# Side-chain requirements of a minibinder against an RRP5 homolog

The surface that the binder covers is a mostly helical face of protein RRP5 homolog isoform X2 from Eriocheir sinensis, together with an adjoining loop. It presents aliphatic, aromatic and charged side chains. The binder has 65 residues and forms two helices.

Target sequence: MDFETMLQGSPNSSAVWIQFVSFHLESAEVDKAKAVARRALQVMDAQEEEERLNVWTVLLRLEVLYGGPESVAEAYREALATNDQLKVHLAMAMVYAESENPWRPRGCTSTCPRSSVRS

Starting binder sequence: NKEKKKEELKEKIKKLEKAIDAIEKFLEKIAKEDEEAYREERKLAEEIAGDLKKLREELIEELKE

Here is the predicted structure of the unmutated complex.
């Protein structure tokens, strides 16, 4: 998947950026997925408020699913500082409402890297 | 228009109620399992739940107008 070419044509599309994030998550590359979401926020025009909020919502979800309470708090407060507070509260509400179990036991799942080398 | 704004408020309140419920279920679960192990998660979840409850109350008041 050549996301860099797709983003050259549609740099303000949250849908394309979110597909890029999902690509890394399917490869168990959570740090890269977060980096893509943060890069989207650096690249996307500030006037694209709704598209940017979609990306913030994904970043918040990543921190809830894969991060710890400190990283969730940082992302939450950062989002509040750079977006409309009502919209951020609603985005956070949506993240938790869509998670049947918003916490994950630490060390519960096998975490062997999925970076498989050649066959 | 007034009818569209009321429907938007009702939808926002519904989302807030779902989120508050999910957070409270999370808080009940960690209280039963290991309070010390989830101390930081509990503090954050309580803070967020408080913020959402306050917002919910504000939207309910706005809906009455």
């Amino acid at each position: 998947m050549d996301f860099e070419t797709m983003l050259q044509g549609s740099p303000n599309s949250s849908a394309v950026w979110i597909q890029f994030v999902s690509f890394h998550l399917e490869s168990a590359e959570v740090d890269k997925a977060k980096a893509v979401a943060r890069r989207a926020l650096q690249v996307m025009d500030a006037q694209e408020e709704e598209e940017r909020l979609n990306v913030w919502t994904v970043l918040l979800r990543l921190e809830v699913l894969y991060g710890g309470p400190e990283s969730v708090a940082e992302a939450y407060r950062e989002a509040l500082a750079t977006n409309d507070q009502l919209k951020v509260h609603l985005a956070m509400a949506m993240v938790y409402a869509e998670s049947e179990n918003p916490w994950r036991p630490r060390g519960c799942t096998s975490t062997c890297p999925r970076s498989s080398v050649r066959s | 228009n007034k009818e569209k704004k009321k429907e938007e408020l009702k939808e926002k309140i519904k989302k807030l109620e779902k989120a508050i419920d999910a957070i409270e279920k999370f808080l009940e679960k960690i209280a039963k399992e290991d309070e010390e192990a989830y101390r930081e998660e509990r503090k954050l979840a309580e803070e967020i739940a408080g913020d959402l409850k306050k917002l919910r109350e504000e939207l309910i008041e706005e809906l009455k107008e």

All structures are computed, and the effect of each replacement is inferred from a modelled interface, not measured. Each trial alters the template, the best design up to that point. Replacements always refer to the binder, and target residues are identified as such.

## The two binder helices

Predicted affinity after A22T, in helix 1, stands about level with that of the template. Threonine adds a hydroxyl and a branch, but neither design has a dependable placement on the target, so no contacts can be compared. The starting design remains the template.

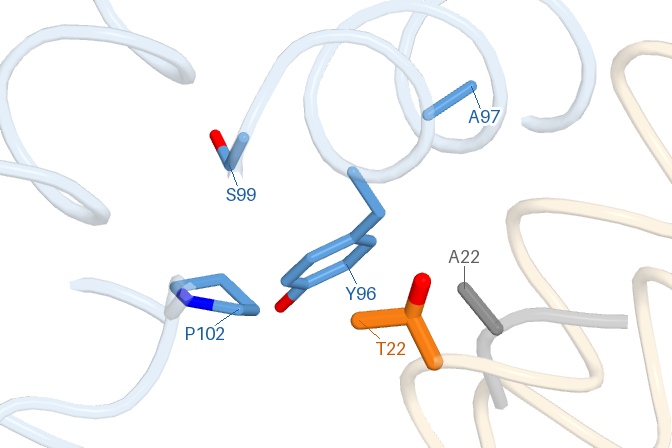
A22T with target Y96, A97, S99 and P102; in the close-ups, the old side chain is gray, the new one orange and the target's residues blue. Dashes in these pictures mark polar contacts in a single prediction; the text goes by what most predictions agree on, which may be fewer bonds.

After Y38F+E41L, the modelled affinity is lower. The pair removes a hydroxyl and a negative charge from helix 2. The binding geometry stays uncertain, and neither replacement can be blamed individually. Both are dropped.

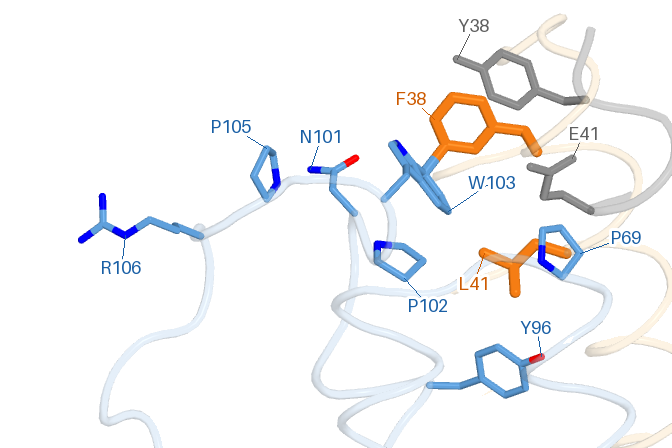
Y38F+E41L with target residues including P69, Y96 and W103.

L16Y is evaluated for its effect on binding, and the computed call is unfavorable. A bulky phenol replaces an aliphatic side chain in helix 1, but with both complexes poorly defined, contacts offer no explanation. L16 stays.

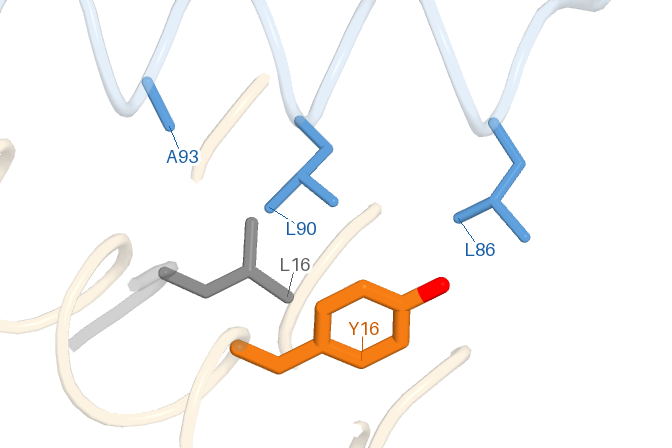
L16Y with target L86, L90 and A93.

The F26N+E41D variant's predicted affinity seems lower than the template's. Helix 1 loses an aromatic ring and helix 2 has an acid shortened. Both new residues favor helices less, which may matter, although no reliable complex supports that inference. The pair is discarded.

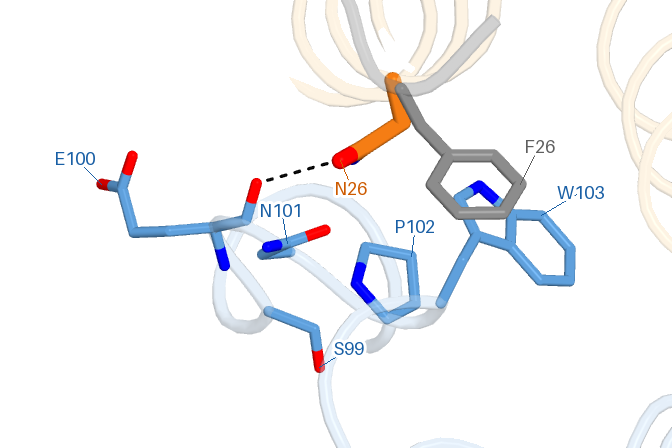
F26N, from F26N+E41D, with target E100, P102 and W103.

Variant A19R+F26L behaves in the model as a compromised binder. It puts a long cation and a smaller hydrophobe into helix 1. The placement is again unresolved and the effects are inseparable, so the template is unchanged.

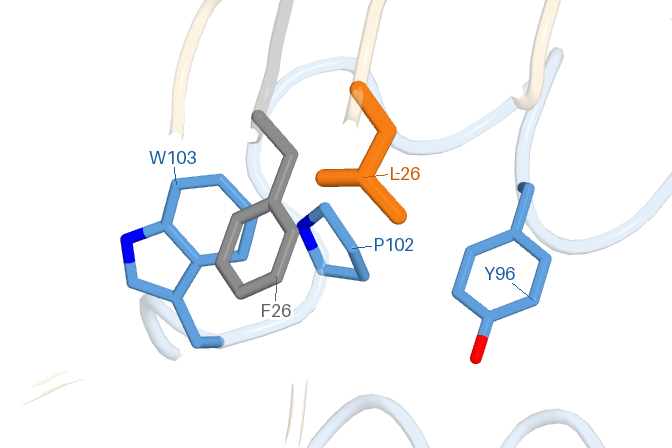
F26L, from A19R+F26L, with target Y96, P102 and W103.

## The surface around target H89

Set against the template, the L52Q+K64N variant is predicted to bind tighter. The binder now takes a defined position, with Q52 of helix 2 resting against target H89, while N64 makes no lasting target contact. A neutral amide plausibly suits the partly polar histidine, but neither replacement is tested alone. Both enter the template.

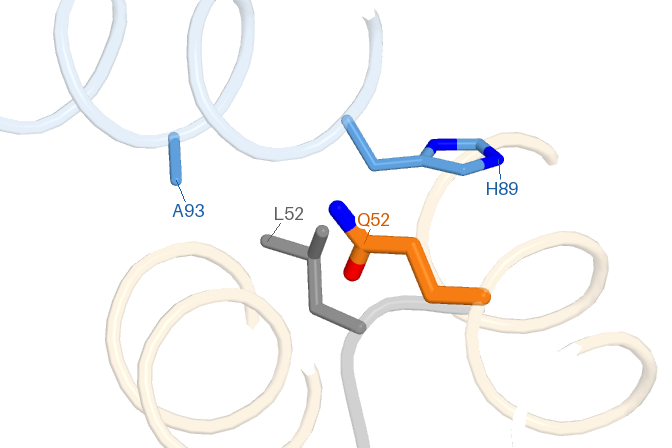
L52Q, from L52Q+K64N, with target H89 and A93.

Computed affinity after A19Y stands far below that of the template. A19, in helix 1, only grazes target H89, L90 and A93, and with tyrosine the defined placement is lost. The space probably cannot hold a large ring, so alanine is kept.

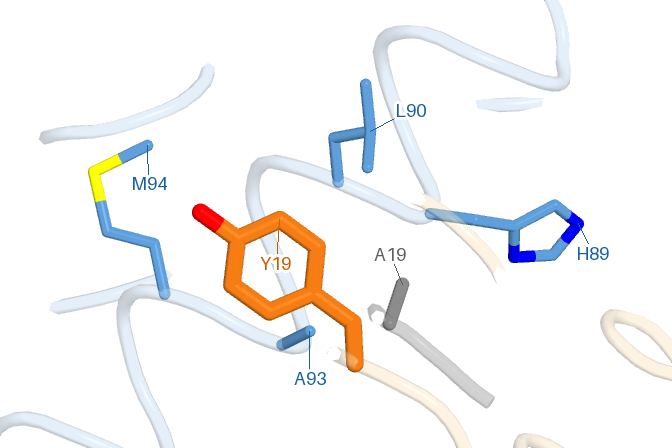
A19Y with target H89, L90, A93 and M94.

After L16Q, the predicted affinity is much lower. L16 lies against target L86 and H89, whereas the glutamine variant has no settled position. Given the earlier result with tyrosine, this site appears to prefer a moderately sized aliphatic group, and leucine remains.

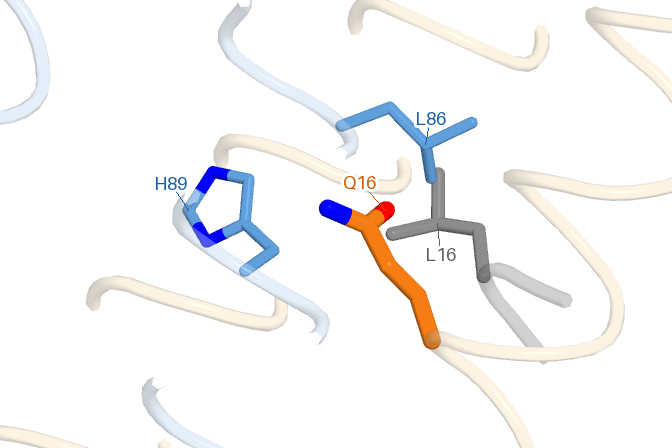
L16Q with target L86 and H89, the variant laid onto the earlier design's pose.

For Q52R, the computed call on binding is strongly unfavorable. Q52 sits against target H89, but with arginine the complex becomes uncertain. Extra length or positive charge may be poorly tolerated beside the histidine. Q52 is retained.

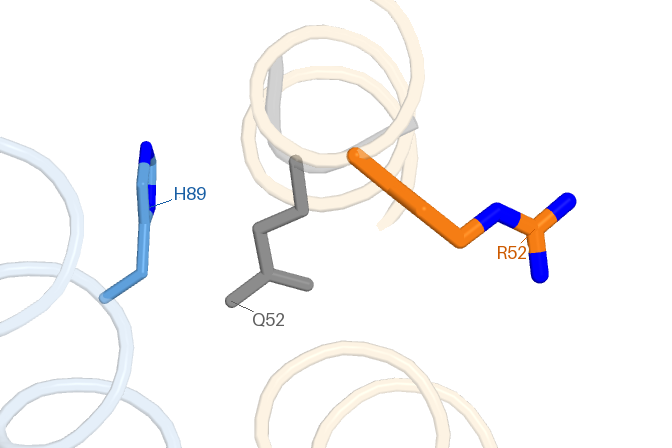
Q52R with target H89, the variant laid onto the earlier design's pose.

## The flanks and the aromatic center

The E47Q variant appears to have lower modelled affinity than the template. E47, in helix 2, forms a salt bridge with target R77, which the uncharged glutamine merely brushes. Binder Y38 gains packing and a backbone hydrogen bond with target R104, apparently too little to offset the lost charge pair. E47 stays.

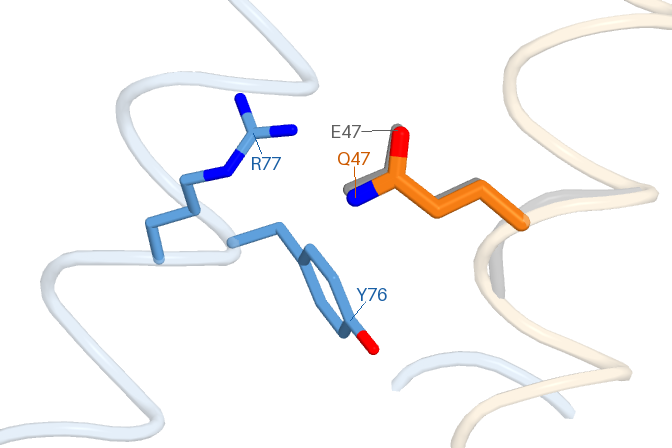
E47Q with target Y76 and R77.

Variant K15W+L44Y is predicted to be a severely compromised binder. In the template, K15 lies on target L90, and L44 covers target P69, V72 and A73. With both aromatics present, no reliable placement remains. Either could crowd the interface, and the pair is rejected.

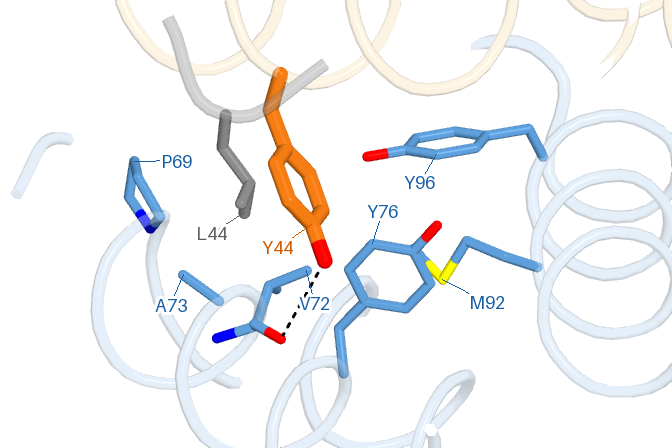
L44Y, from K15W+L44Y, with target residues including P69, V72 and A73.

Compared with the template, K12Y is expected to bind more weakly. Lysine and tyrosine both meet target L86, but further along helix 1, binder A22 loses contact with target A93. The ring may shift the helix slightly. K12 is kept.

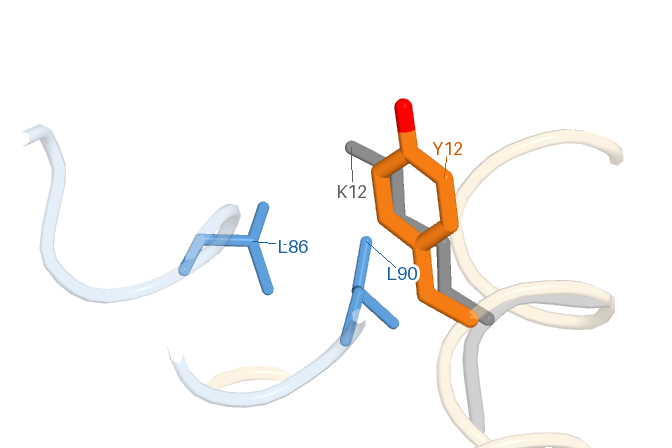
K12Y with target L86 and L90, the old binder laid onto the new pose.

Predicted affinity after K25R stands above that of the template. Neither residue at this helix 1 position touches the target consistently, and both are positively charged, so the contacts do not explain the gain. R25 joins the template.

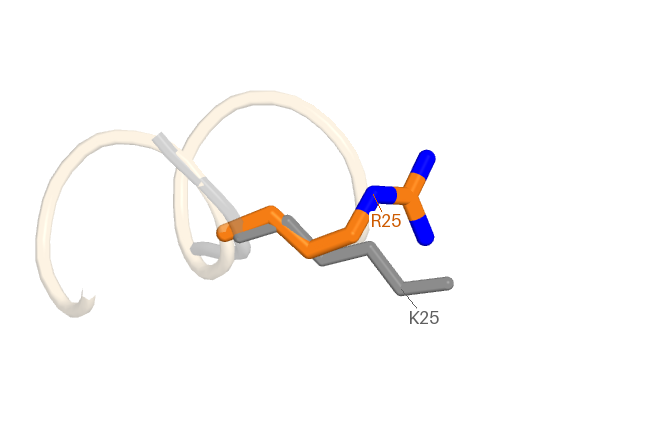
K25R, with no target residue close enough to be drawn.

After A19L+I48M, the computed affinity is far lower. A19 lightly meets target H89, L90 and A93, and I48 of helix 2 leans on target Y76 and Y96; the variant has no well-defined placement. Crowding at position 19 would agree with A19Y, but methionine may also fit the tyrosines poorly. Neither replacement is carried forward.

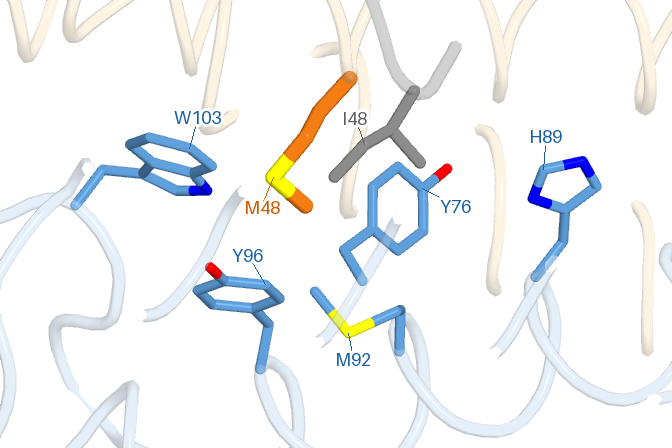
I48M, from A19L+I48M, with target residues including Y76, M92 and Y96.

## Contacts along the target helices

A22I is assessed for binding, and the predicted call is strongly favorable. A22 reaches only target A93, whereas isoleucine spans target A93 and A97. These small side chains probably leave room for a larger hydrophobe; the smaller, more polar threonine made little difference, albeit in the unsettled starting design. Binder K29 loses a hydrogen bond to the backbone of target E100, and binder L44 loses target P69, yet I22 enters the template.

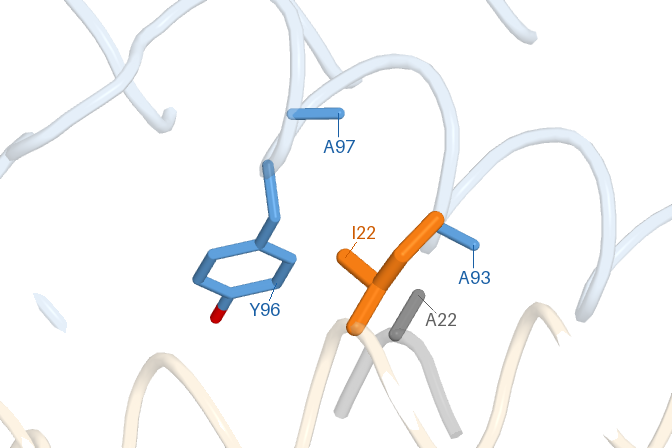
A22I with target A93, Y96 and A97.

The K15Q variant's modelled affinity seems about the same as the template's. Glutamine lies on target L90 as lysine does, suggesting that the methylene groups matter more than the charge. Binder K29 regains its hydrogen bond to the target E100 backbone without evident benefit, and K15 remains.

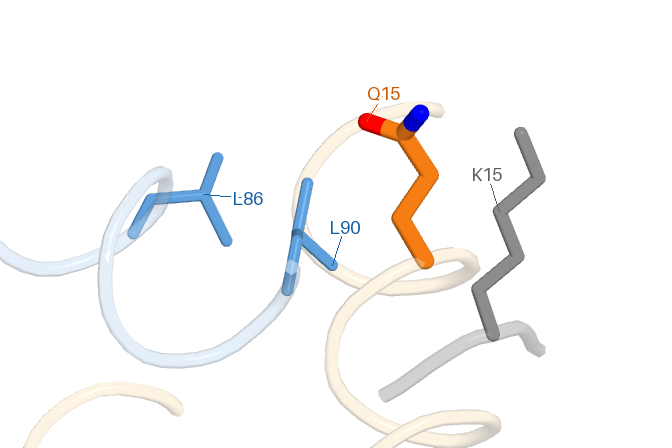
K15Q with target L86 and L90.

Variant E41N behaves in the prediction as a much poorer binder. E41 rests against target P69, which the shorter, neutral asparagine scarcely reaches. Reach alone may not suffice, since leucine, like aspartate, appeared in a losing pair. Glutamate is retained.

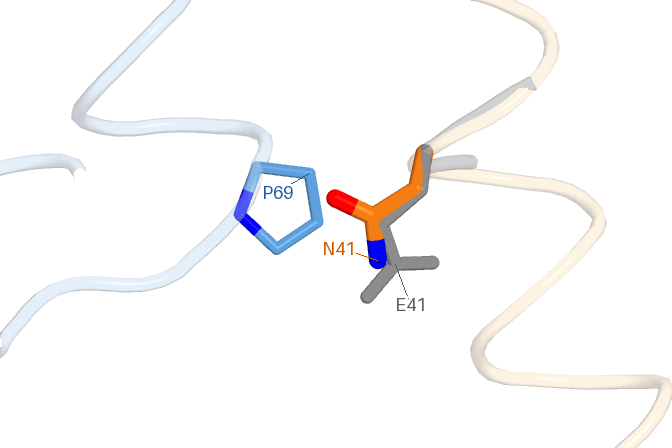
E41N with target P69.

D51N and the template are predicted to bind about equally. Aspartate and asparagine at this helix 2 position both hydrogen bond to target Y76, so the charge appears dispensable. The template keeps D51.

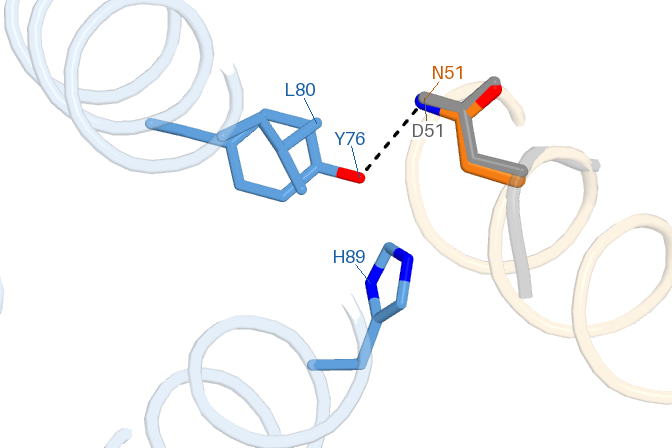
D51N with target Y76, L80 and H89.

## The complete interface

The best design carries A22I+K25R+L52Q+K64N. Its predicted binding is far better than that of the starting design, and its modelled interface is well defined.

Final binder sequence: NKEKKKEELKEKIKKLEKAIDIIERFLEKIAKEDEEAYREERKLAEEIAGDQKKLREELIEELNE

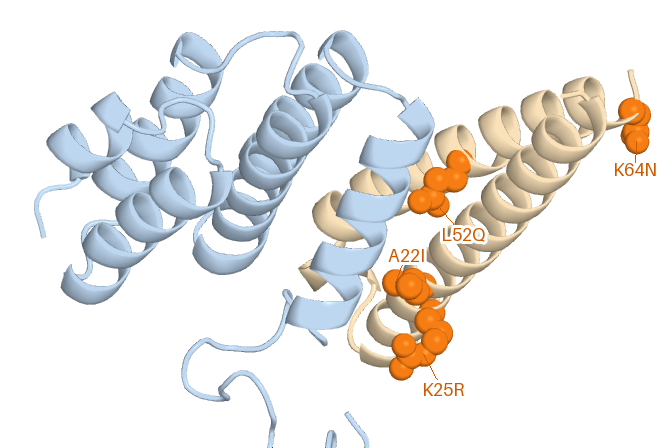
The whole final complex, with the target pale blue, the binder pale orange and the side chains that differ from the start as orange spheres.

The predictions favor a hydrophobic center, with side chains sized to the target beneath them. Binder position 22 prefers isoleucine over target A93 and A97, position 16 leucine against target L86, and position 19 a small residue. Binder I23, F26 and I48 cover target Y96, while binder F26, I30 and Y38 meet target W103. Binder L44 lies on target V72 and A73, and binder L55 on target Q85 and L86. None of this further packing is tested by single replacements.

Around that center, the predictions favor an acid at binder position 47 for target R77, glutamate at 41 against target P69, and a hydrogen-bonding group at 51 for target Y76. Glutamine at 52 suits target H89, lysine at 12 suits target L86, and either lysine or glutamine serves at 15. The modelled results argue against tyrosine at 12, 16 or 19, glutamine at 16, asparagine at 41, arginine at 52 and neutralizing position 47.